Side-chain swaps in a minibinder against an actinomycete immunity protein

The target is an Immunity protein 35 domain-containing protein from Actinomycetes, or possibly one domain of it: MPQITYDEARDLVRAQLEPGWTPGTFCLDDRKIVENDTMFVFAVGAREHLVDGDISYAVAGSVPVVYKETGELALLPSVDVGTDPTVTQRPNPDPTLR

The starting binder has 65 residues: MKIEAEYDEKHKRYFVEVESDRGLDFDFFVDEDGKVIDANEPGKPLPIPEDLEKAIKYAILILKN

The two are predicted to dock like this:
Amino acid sequence: MPQITYDEARDLVRAQLEPGWTPGTFCLDDRKIVENDTMFVFAVGAREHLVDGDISYAVAGSVPVVYKETGELALLPSVDVGTDPTVTQRPNPDPTLR
Amino acid sequence: MKIEAEYDEKHKRYFVEVESDRGLDFDFFVDEDGKVIDANEPGKPLPIPEDLEKAIKYAILILKN
Repeated sequence: MPQITYDEARDLVRAQLEPGWTPGTFCLDDRKIVENDTMFVFAVGAREHLVDGDISYAVAGSVPVVYKETGELALLPSVDVGTDPTVTQRPNPDPTLR
Repeated sequence: MKIEAEYDEKHKRYFVEVESDRGLDFDFFVDEDGKVIDANEPGKPLPIPEDLEKAIKYAILILKN
């Protein structure tokens, strides 16, 4: 079976997390593509923080990931993902920033 | 390793972001007493390495001054 693509995983995260999002306006910050062999890692938050810099809209502590084999969305501690030596990042040539 | 912190006057807490030399990052909140706060599980301390915890405390001291 083909694994979930980056674009499909990004759309899944947006579809799951944007409804009912608080605080502020949902934003998926996809200026970098973050992944390892088993999962894509996404940055989400309030646009008011991620783009406009208003710290009162910051959220912290967890990150959404999508597992490539199953397409399952999970929220992991950001420290676990950020310290995982298998996770890499690269610039996204066509970010949505939505 | 790069540690950035910004004070949120409205919520009386710091937003702390840690970036490795490879540019991977993670974040958490720290209260005014220097205690790490997990917004997803209130009252449960985040498991962070001891040397990183010390670096966070130094960063907070710099911001308060």

The site includes target His49, Ile55 and Ser56, a loop from Ala58 to Gly61, a helical stretch from Ser78 to Thr83, and the segment running on to Gln89. The binder's third strand lies across much of it. All structures and changes in binding are computed, and none has been checked by experiment. Each variant makes swaps in the template, the best binder so far, and is compared with it. Residues belong to the binder unless marked as the target's.

Is predicted binding enhanced by the Asp8Asn/Ile48Pro variant? No, it is diminished. Asp8 rests against target Ile55 and Ser56 in the template, while Ile48 grazes target Val79. The variant cannot be placed reliably on the target, so its contacts offer no explanation.

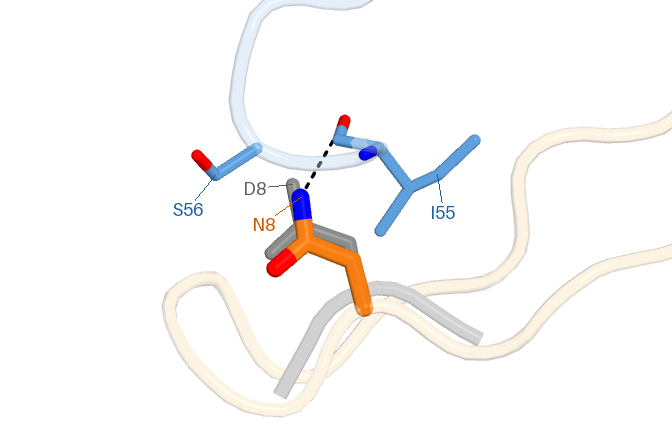
Asp8Asn beside target Ile55 and Ser56, with the old side chain gray, the new one orange and target residues blue. Only one of the repeated predictions is pictured each time, with dashes for its possible hydrogen bonds; only those that persist from model to model count as bonds in the text.

Does Asp27Glu/Phe28Tyr/Phe29Val leave modelled binding better or worse than the template's? Worse. Glu27 loses the hydrogen bonds to target Gly61, and Val29 only brushes target Ala60, where phenylalanine covered Ala58 to Ala60. Tyr28 reaches target Val79, but this apparently cannot offset the looser hold on the loop.

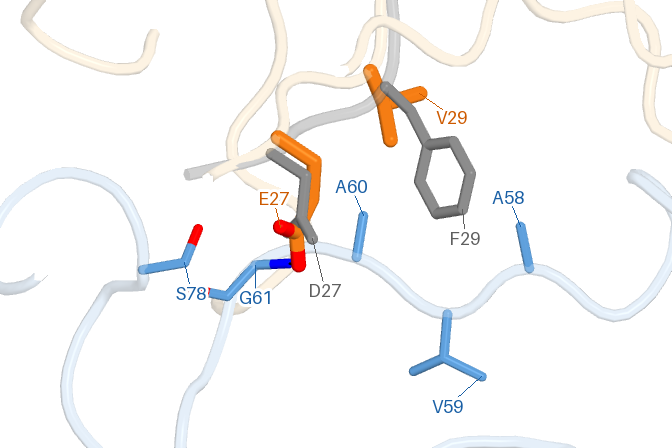
Asp27Glu and Phe29Val with target Ala58 to Gly61 and Ser78.

Is Gly23Lys/Asp27Thr/Phe29Tyr predicted to gain affinity? No, to lose it. Thr27 gives up the backbone-to-backbone hydrogen bond with target Gly61, a possible cause. Lys23 keeps the backbone bond to target Gln89, and Tyr29 adds bonds to the backbone of target Ala58 and Ala60.

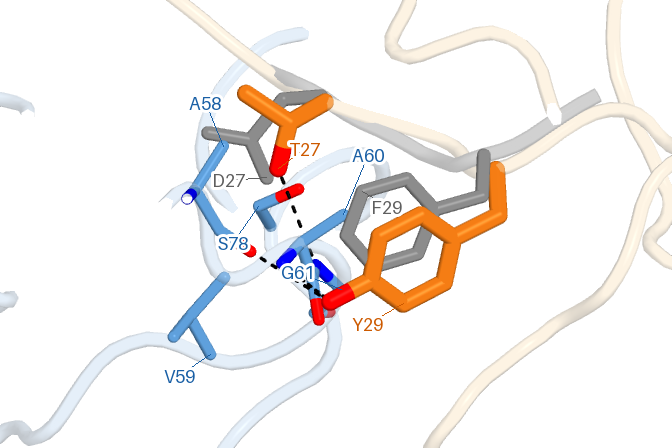
Asp27Thr and Phe29Tyr with target Ala58 to Gly61 and Ser78.

Is the Asp8Leu/Phe29Leu variant expected to bind worse than the template? Yes, it is. Leu8 hardly reaches target Ile55, and Leu29 keeps only target Ala60. The binder shifts, and Asp27 loses its backbone pairing with target Gly61. Leucine may cover too little of the loop to replace a ring.

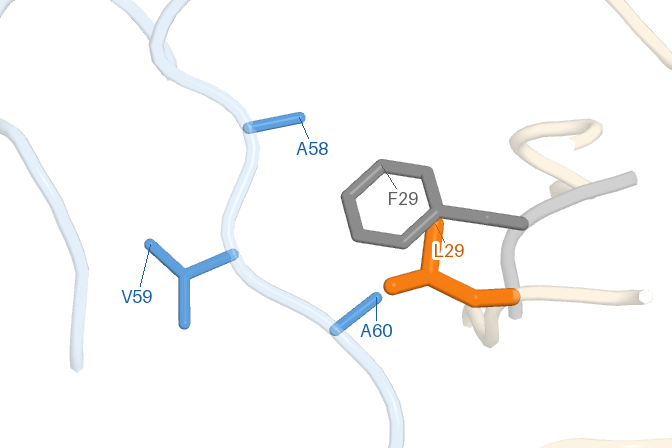
Phe29Leu with target Ala58, Val59 and Ala60.

Does His11Lys/Asp31Thr/Leu46Lys hurt predicted binding? Yes, it does. Lys11 trades packing on target Ser56 for a bond to its backbone, Lys46 skims target Asp80, and position 31 still has no lasting contact. Phe15 also loses target Ile55, a hydrophobic contact that may outweigh these gains.

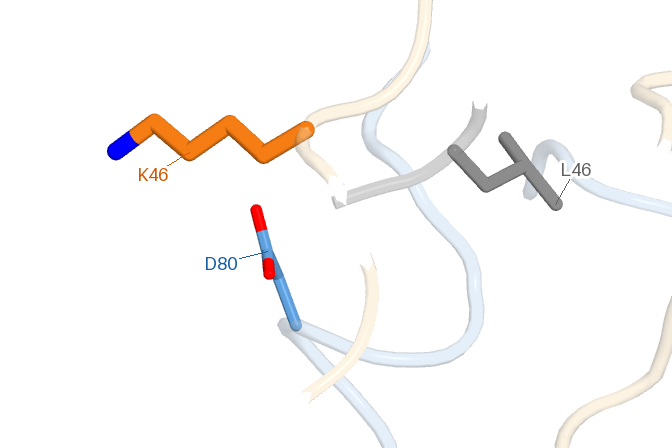
Leu46Lys near target Asp80, with the old binder laid onto the new pose.

Is computed binding enhanced by His11Arg/Ser20Asn/Leu24Val? Yes, and this variant becomes the template. Arg11 keeps the packing on target Ser56 and also bonds to its backbone. Asn20 reaches the backbone of target Gly82, where serine had no steady partner, and Val24 adds target Thr88 to Val87 and Gln89. Nearby, Arg22 gains bonds to target Asp84 and Gln89. The richer hydrogen bonding probably helps, though no swap can be credited alone.

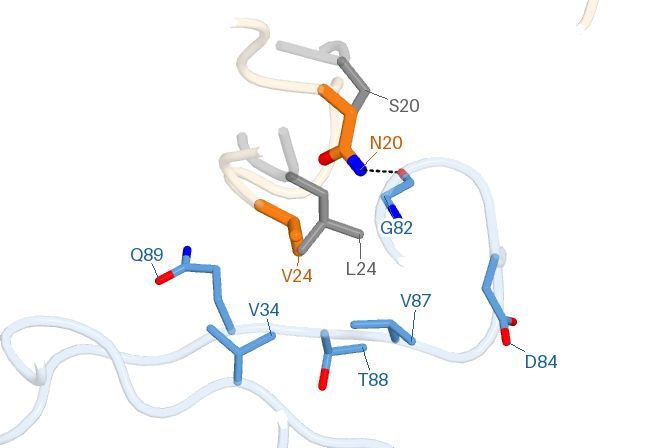
Leu24Val and Ser20Asn with target Gly82, Val87, Thr88 and Gln89.

Does Asp8Thr/Asn40Asp leave predicted binding better or worse? Far worse. Thr8 still touches target Ile55, and Asp40 turns a faint contact with target Ser62 into a hydrogen bond. Arg11 rearranges and Arg22 loses its bond to target Gln89, but the contacts do not account for so large a drop.

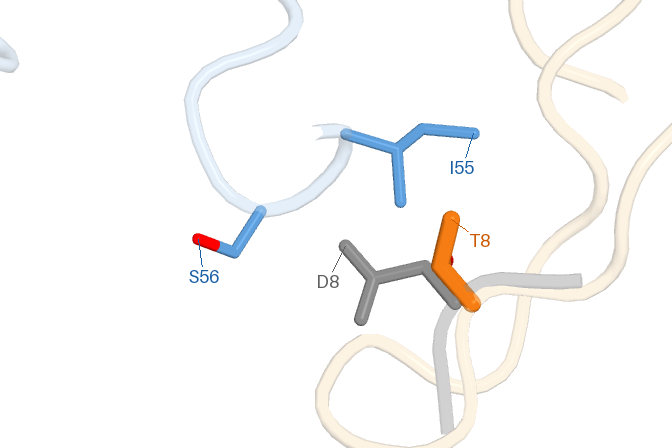
Asp8Thr with target Ile55 and Ser56.

Does Asp27Pro/Phe29Tyr/Ile48Val bring a gain in modelled affinity? No, it reduces it. Pro27 preserves the contacts with target Ala60, Gly61 and Ser78, and Val48 stays on target Val79. Tyr29 bonds to target Ala58 but leaves Val59, while Asp8 and Arg11 lose packing on target Ile55 and Ser56, respectively. No single cause stands out.

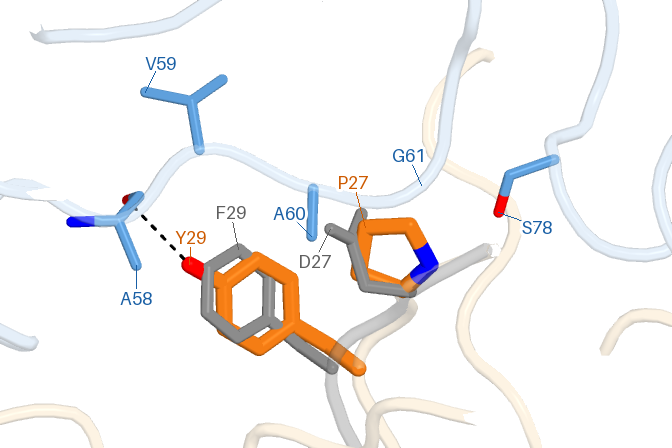
Asp27Pro and Phe29Tyr with target Ala58 to Gly61 and Ser78.

Is Ala39Pro/Leu63Ala predicted to bind worse than the template? No, better, and both swaps are carried forward. Pro39 sits on target Gly61 as alanine did, and position 63 has no steady target contact in either form. The contacts leave the gain unexplained, although proline may stiffen its loop.

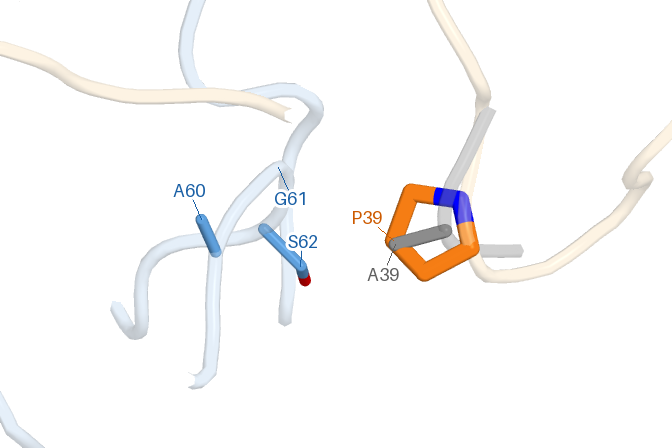
Ala39Pro with target Ala60, Gly61 and Ser62.

Does Phe15Leu/Leu46Met/Ile48Val hurt computed binding? No, it helps, giving a new template. Leu15 keeps target His49, Ile55 and Ala58 but releases Ala60. Met46 keeps target Pro77 and leaves target Val79, which position 48 still touches. Glu19 gains a salt bridge with target Lys32, so the altered side chains may together let the binder settle more favorably.

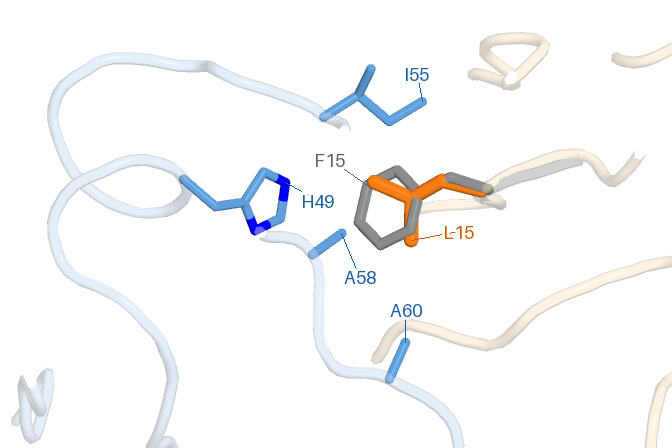
Phe15Leu with target His49, Ile55, Ala58 and Ala60.

Is predicted binding enhanced by Tyr7Phe/Phe29Tyr? No, it is essentially unaltered, and the template stays. Either ring at position 7 only grazes target Ile55. Tyr29 exchanges packing on target Ala58 and Val59 for a bond to the Ala58 backbone, seemingly an even trade.

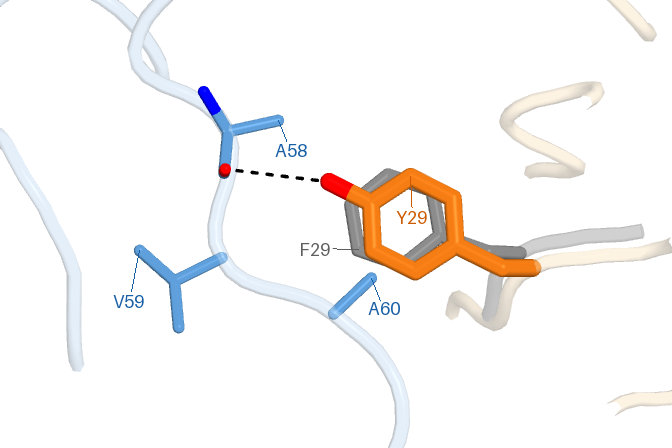
Phe29Tyr with target Ala58, Val59 and Ala60.

Does Glu6Met/Leu15Arg/Leu52Phe leave modelled binding better or worse? Far worse. Met6 remains on target Ile55 and Phe52 settles against target Thr83, but Arg15 loses target His49 and Ile55. The bond from Arg11 to target Ser56 and the Glu19 salt bridge also go. A long, charged side chain probably suits leucine's largely nonpolar patch poorly.

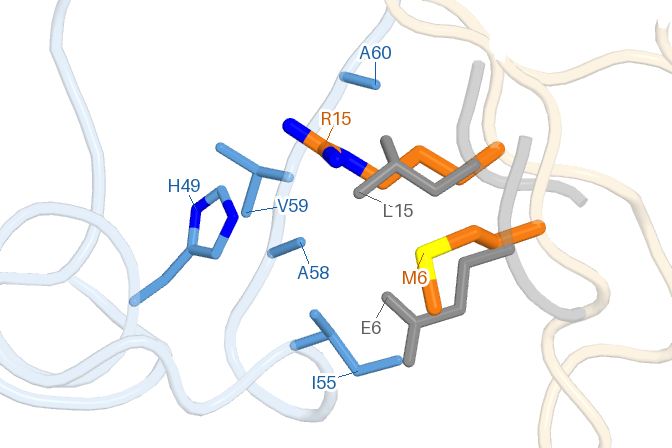
Leu15Arg and Glu6Met with target His49, Ile55 and Ala58.

Is Glu6Gln/Asp25Glu/Phe29Tyr expected to gain affinity? No, predicted affinity is about unchanged, and the swaps are not kept. Gln6 still meets target Ile55, and Glu25 preserves the salt bridge with target Lys32, as a conserved charge would allow. Tyr29 again exchanges some loop packing for hydrogen bonding.

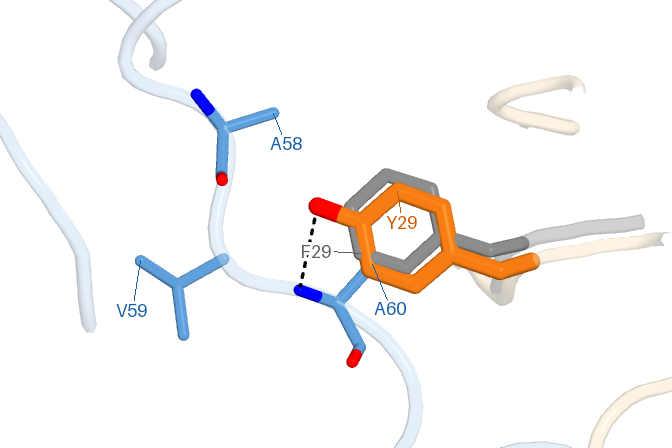
Phe29Tyr beside target Ala58 to Ala60.

Is Asp8Tyr/Arg22Val/Phe29Trp modelled as binding worse? No, it is roughly equivalent, so the template stands. Val22 loses arginine's contacts with target Asp84, Pro85 and Val87 but retains the backbone bond to Gln89. Tyr8 adds target Ser56 and Val24 adds target Val34, perhaps compensating, while Trp29 still covers target Ala58 and Ala60.

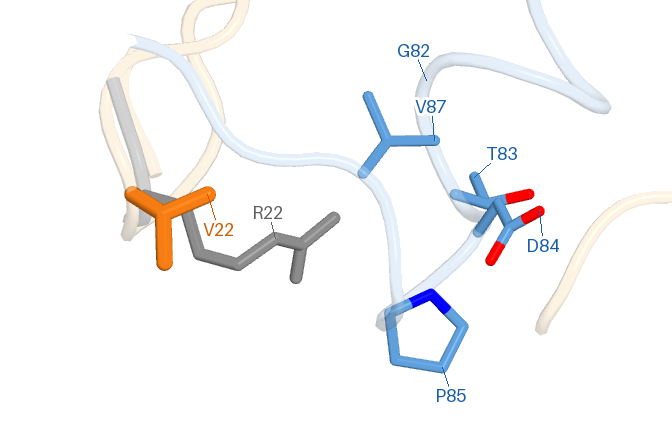
Arg22Val with target Asp84, Pro85 and Val87.

Does Glu6Leu/Val24Asn/Pro39Leu hurt predicted binding? Yes, badly. Leu6 keeps target Ile55, but Asn24 replaces packing on target Val87 and Thr88 with a bond to the Val87 backbone. Leu39 comes off target Gly61 and Ser62, and the Glu19 salt bridge disappears. Polarity at 24 and bulk at 39 are both plausible causes.

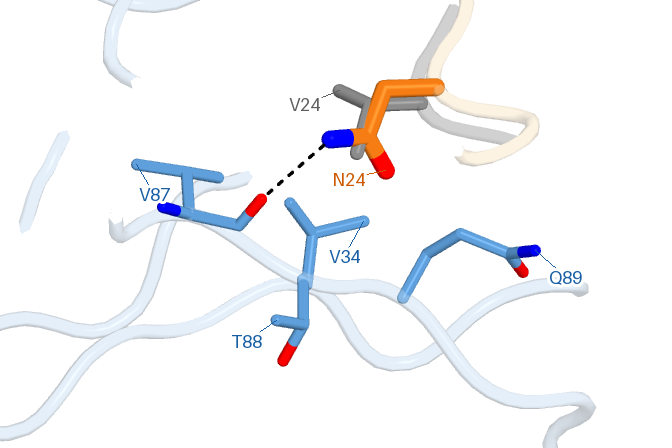
Val24Asn with target Val34, Val87, Thr88 and Gln89.

Is computed binding enhanced by Leu15Ile/Phe28Tyr/Leu52Met? No, it is greatly diminished. Ile15 holds target Ile55 but loses His49 and Ala58, and Asp27 no longer pairs with the backbone of target Gly61. Tyr28 stays on target Val79, while Met52 sheds only marginal contacts. Since isoleucine is as hydrophobic as leucine but branches nearer the backbone, shape may matter at 15.

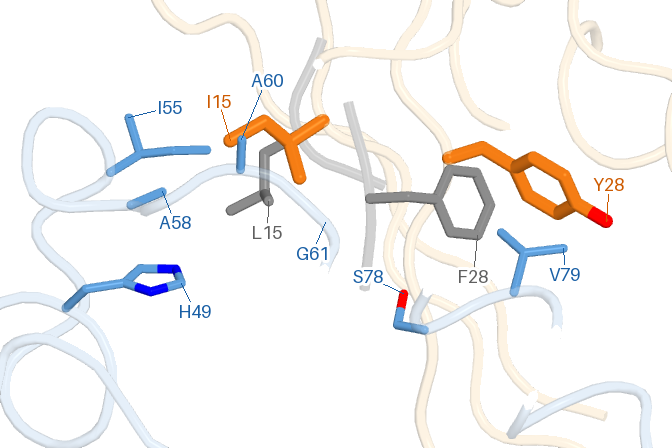
Leu15Ile and Phe28Tyr with target His49, Ile55, Ala58 and Val79.

Does Leu15Gln/Asn20Gln/Phe26Tyr leave predicted binding better or worse? Far worse. Gln20 and Tyr26 keep their partners on the target helix. Gln15 hydrogen-bonds to target His49 but stops packing on it and on target Ala58, again suggesting a patch that prefers nonpolar cover. The Glu19 salt bridge and Arg22's contacts with target Asp84 and Pro85 are lost too.

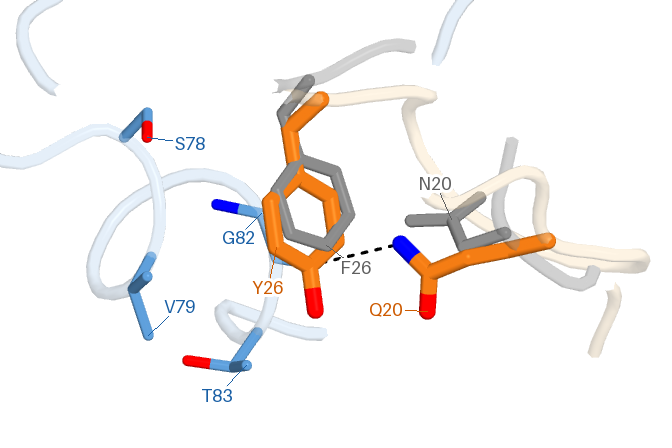
Phe26Tyr and Asn20Gln with target Ser78, Val79, Gly82 and Thr83.

Does Arg13Trp/Phe28Ser/Phe29Glu bring a gain in computed affinity? No, it reduces it. Trp13 loses a slight touch on target Ala58, Ser28 scarcely reaches target Val79, and Glu29 keeps only target Ala60. Removing both rings likely loosens the strand, and the backbone pairing of Asp27 with target Gly61 goes as well.

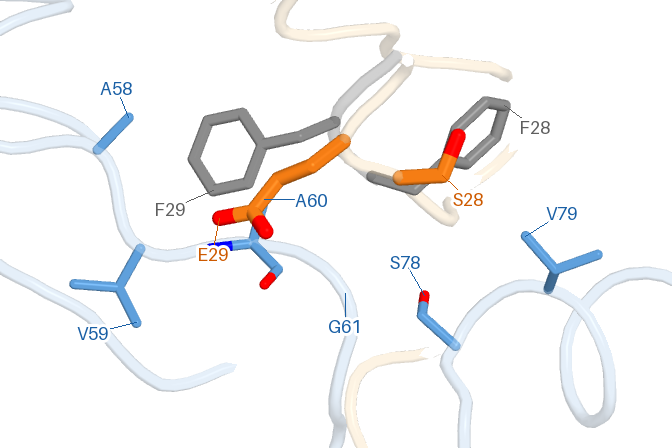
Phe28Ser and Phe29Glu with target Ala58 to Gly61 and Val79.

Is Val24Leu/Val30Ala/Pro39Ala expected to bind worse than the template? Yes, it is. Leu24 gains target Val34 and Gly82 but loses Thr88, Ala39 loses target Ser62, and position 30 still makes no steady contact. The Glu19 salt bridge also breaks. This fits a preference for Val24 and Pro39, though Ala30 could also affect the fold.

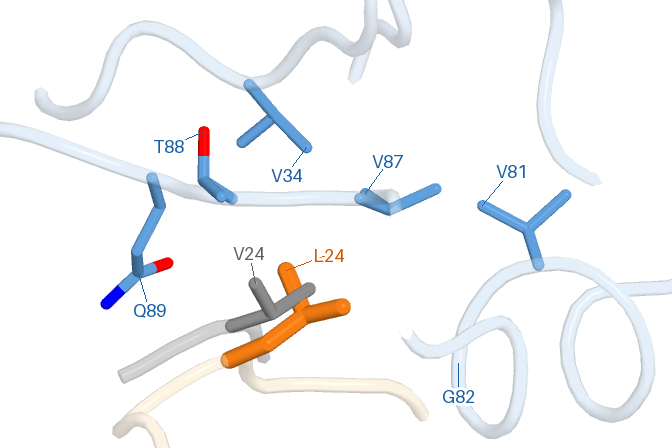
Val24Leu with target Val34, Gly82 and Val87 to Gln89.

The best design overall carries His11Arg/Phe15Leu/Ser20Asn/Leu24Val/Ala39Pro/Leu46Met/Ile48Val/Leu63Ala. It has a confidently modelled interface and is predicted to bind far better than the starting binder.

Its sequence is: MKIEAEYDEKRKRYLVEVENDRGVDFDFFVDEDGKVIDPNEPGKPMPVPEDLEKAIKYAILIAKN

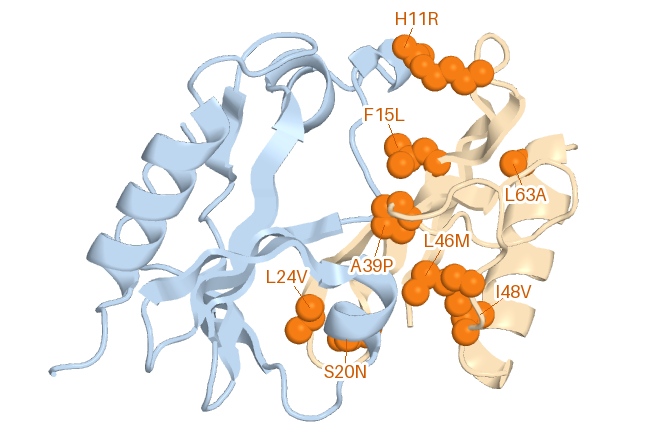
The final complex, with the target pale blue, the binder pale orange and side chains that differ from the start as orange spheres.

The predictions favor a binder whose third strand carries the interface. That means compact, nonpolar Val24 on target Val87 to Gln89, Asp27 paired with the backbone of target Gly61, and aromatic rings at 26 and 28 on target Val79. Position 29 does best with a ring over target Ala58 to Ala60, where tyrosine and tryptophan appear tolerable.

Around this strand, they favor leucine at 15 against target His49, Ile55 and Ala58, proline at 39, Arg11 and Asn20 bonding to the target backbone, and acidic residues at 19 and 25 facing target Lys32. Because the swaps come in groups, each preference is an inference. On that basis, the predictions argue against polar or beta-branched residues at 15, asparagine at 24, replacing Asp27, removing the rings at 28 and 29, leucine at 39, and the Asp8Thr/Asn40Asp pair.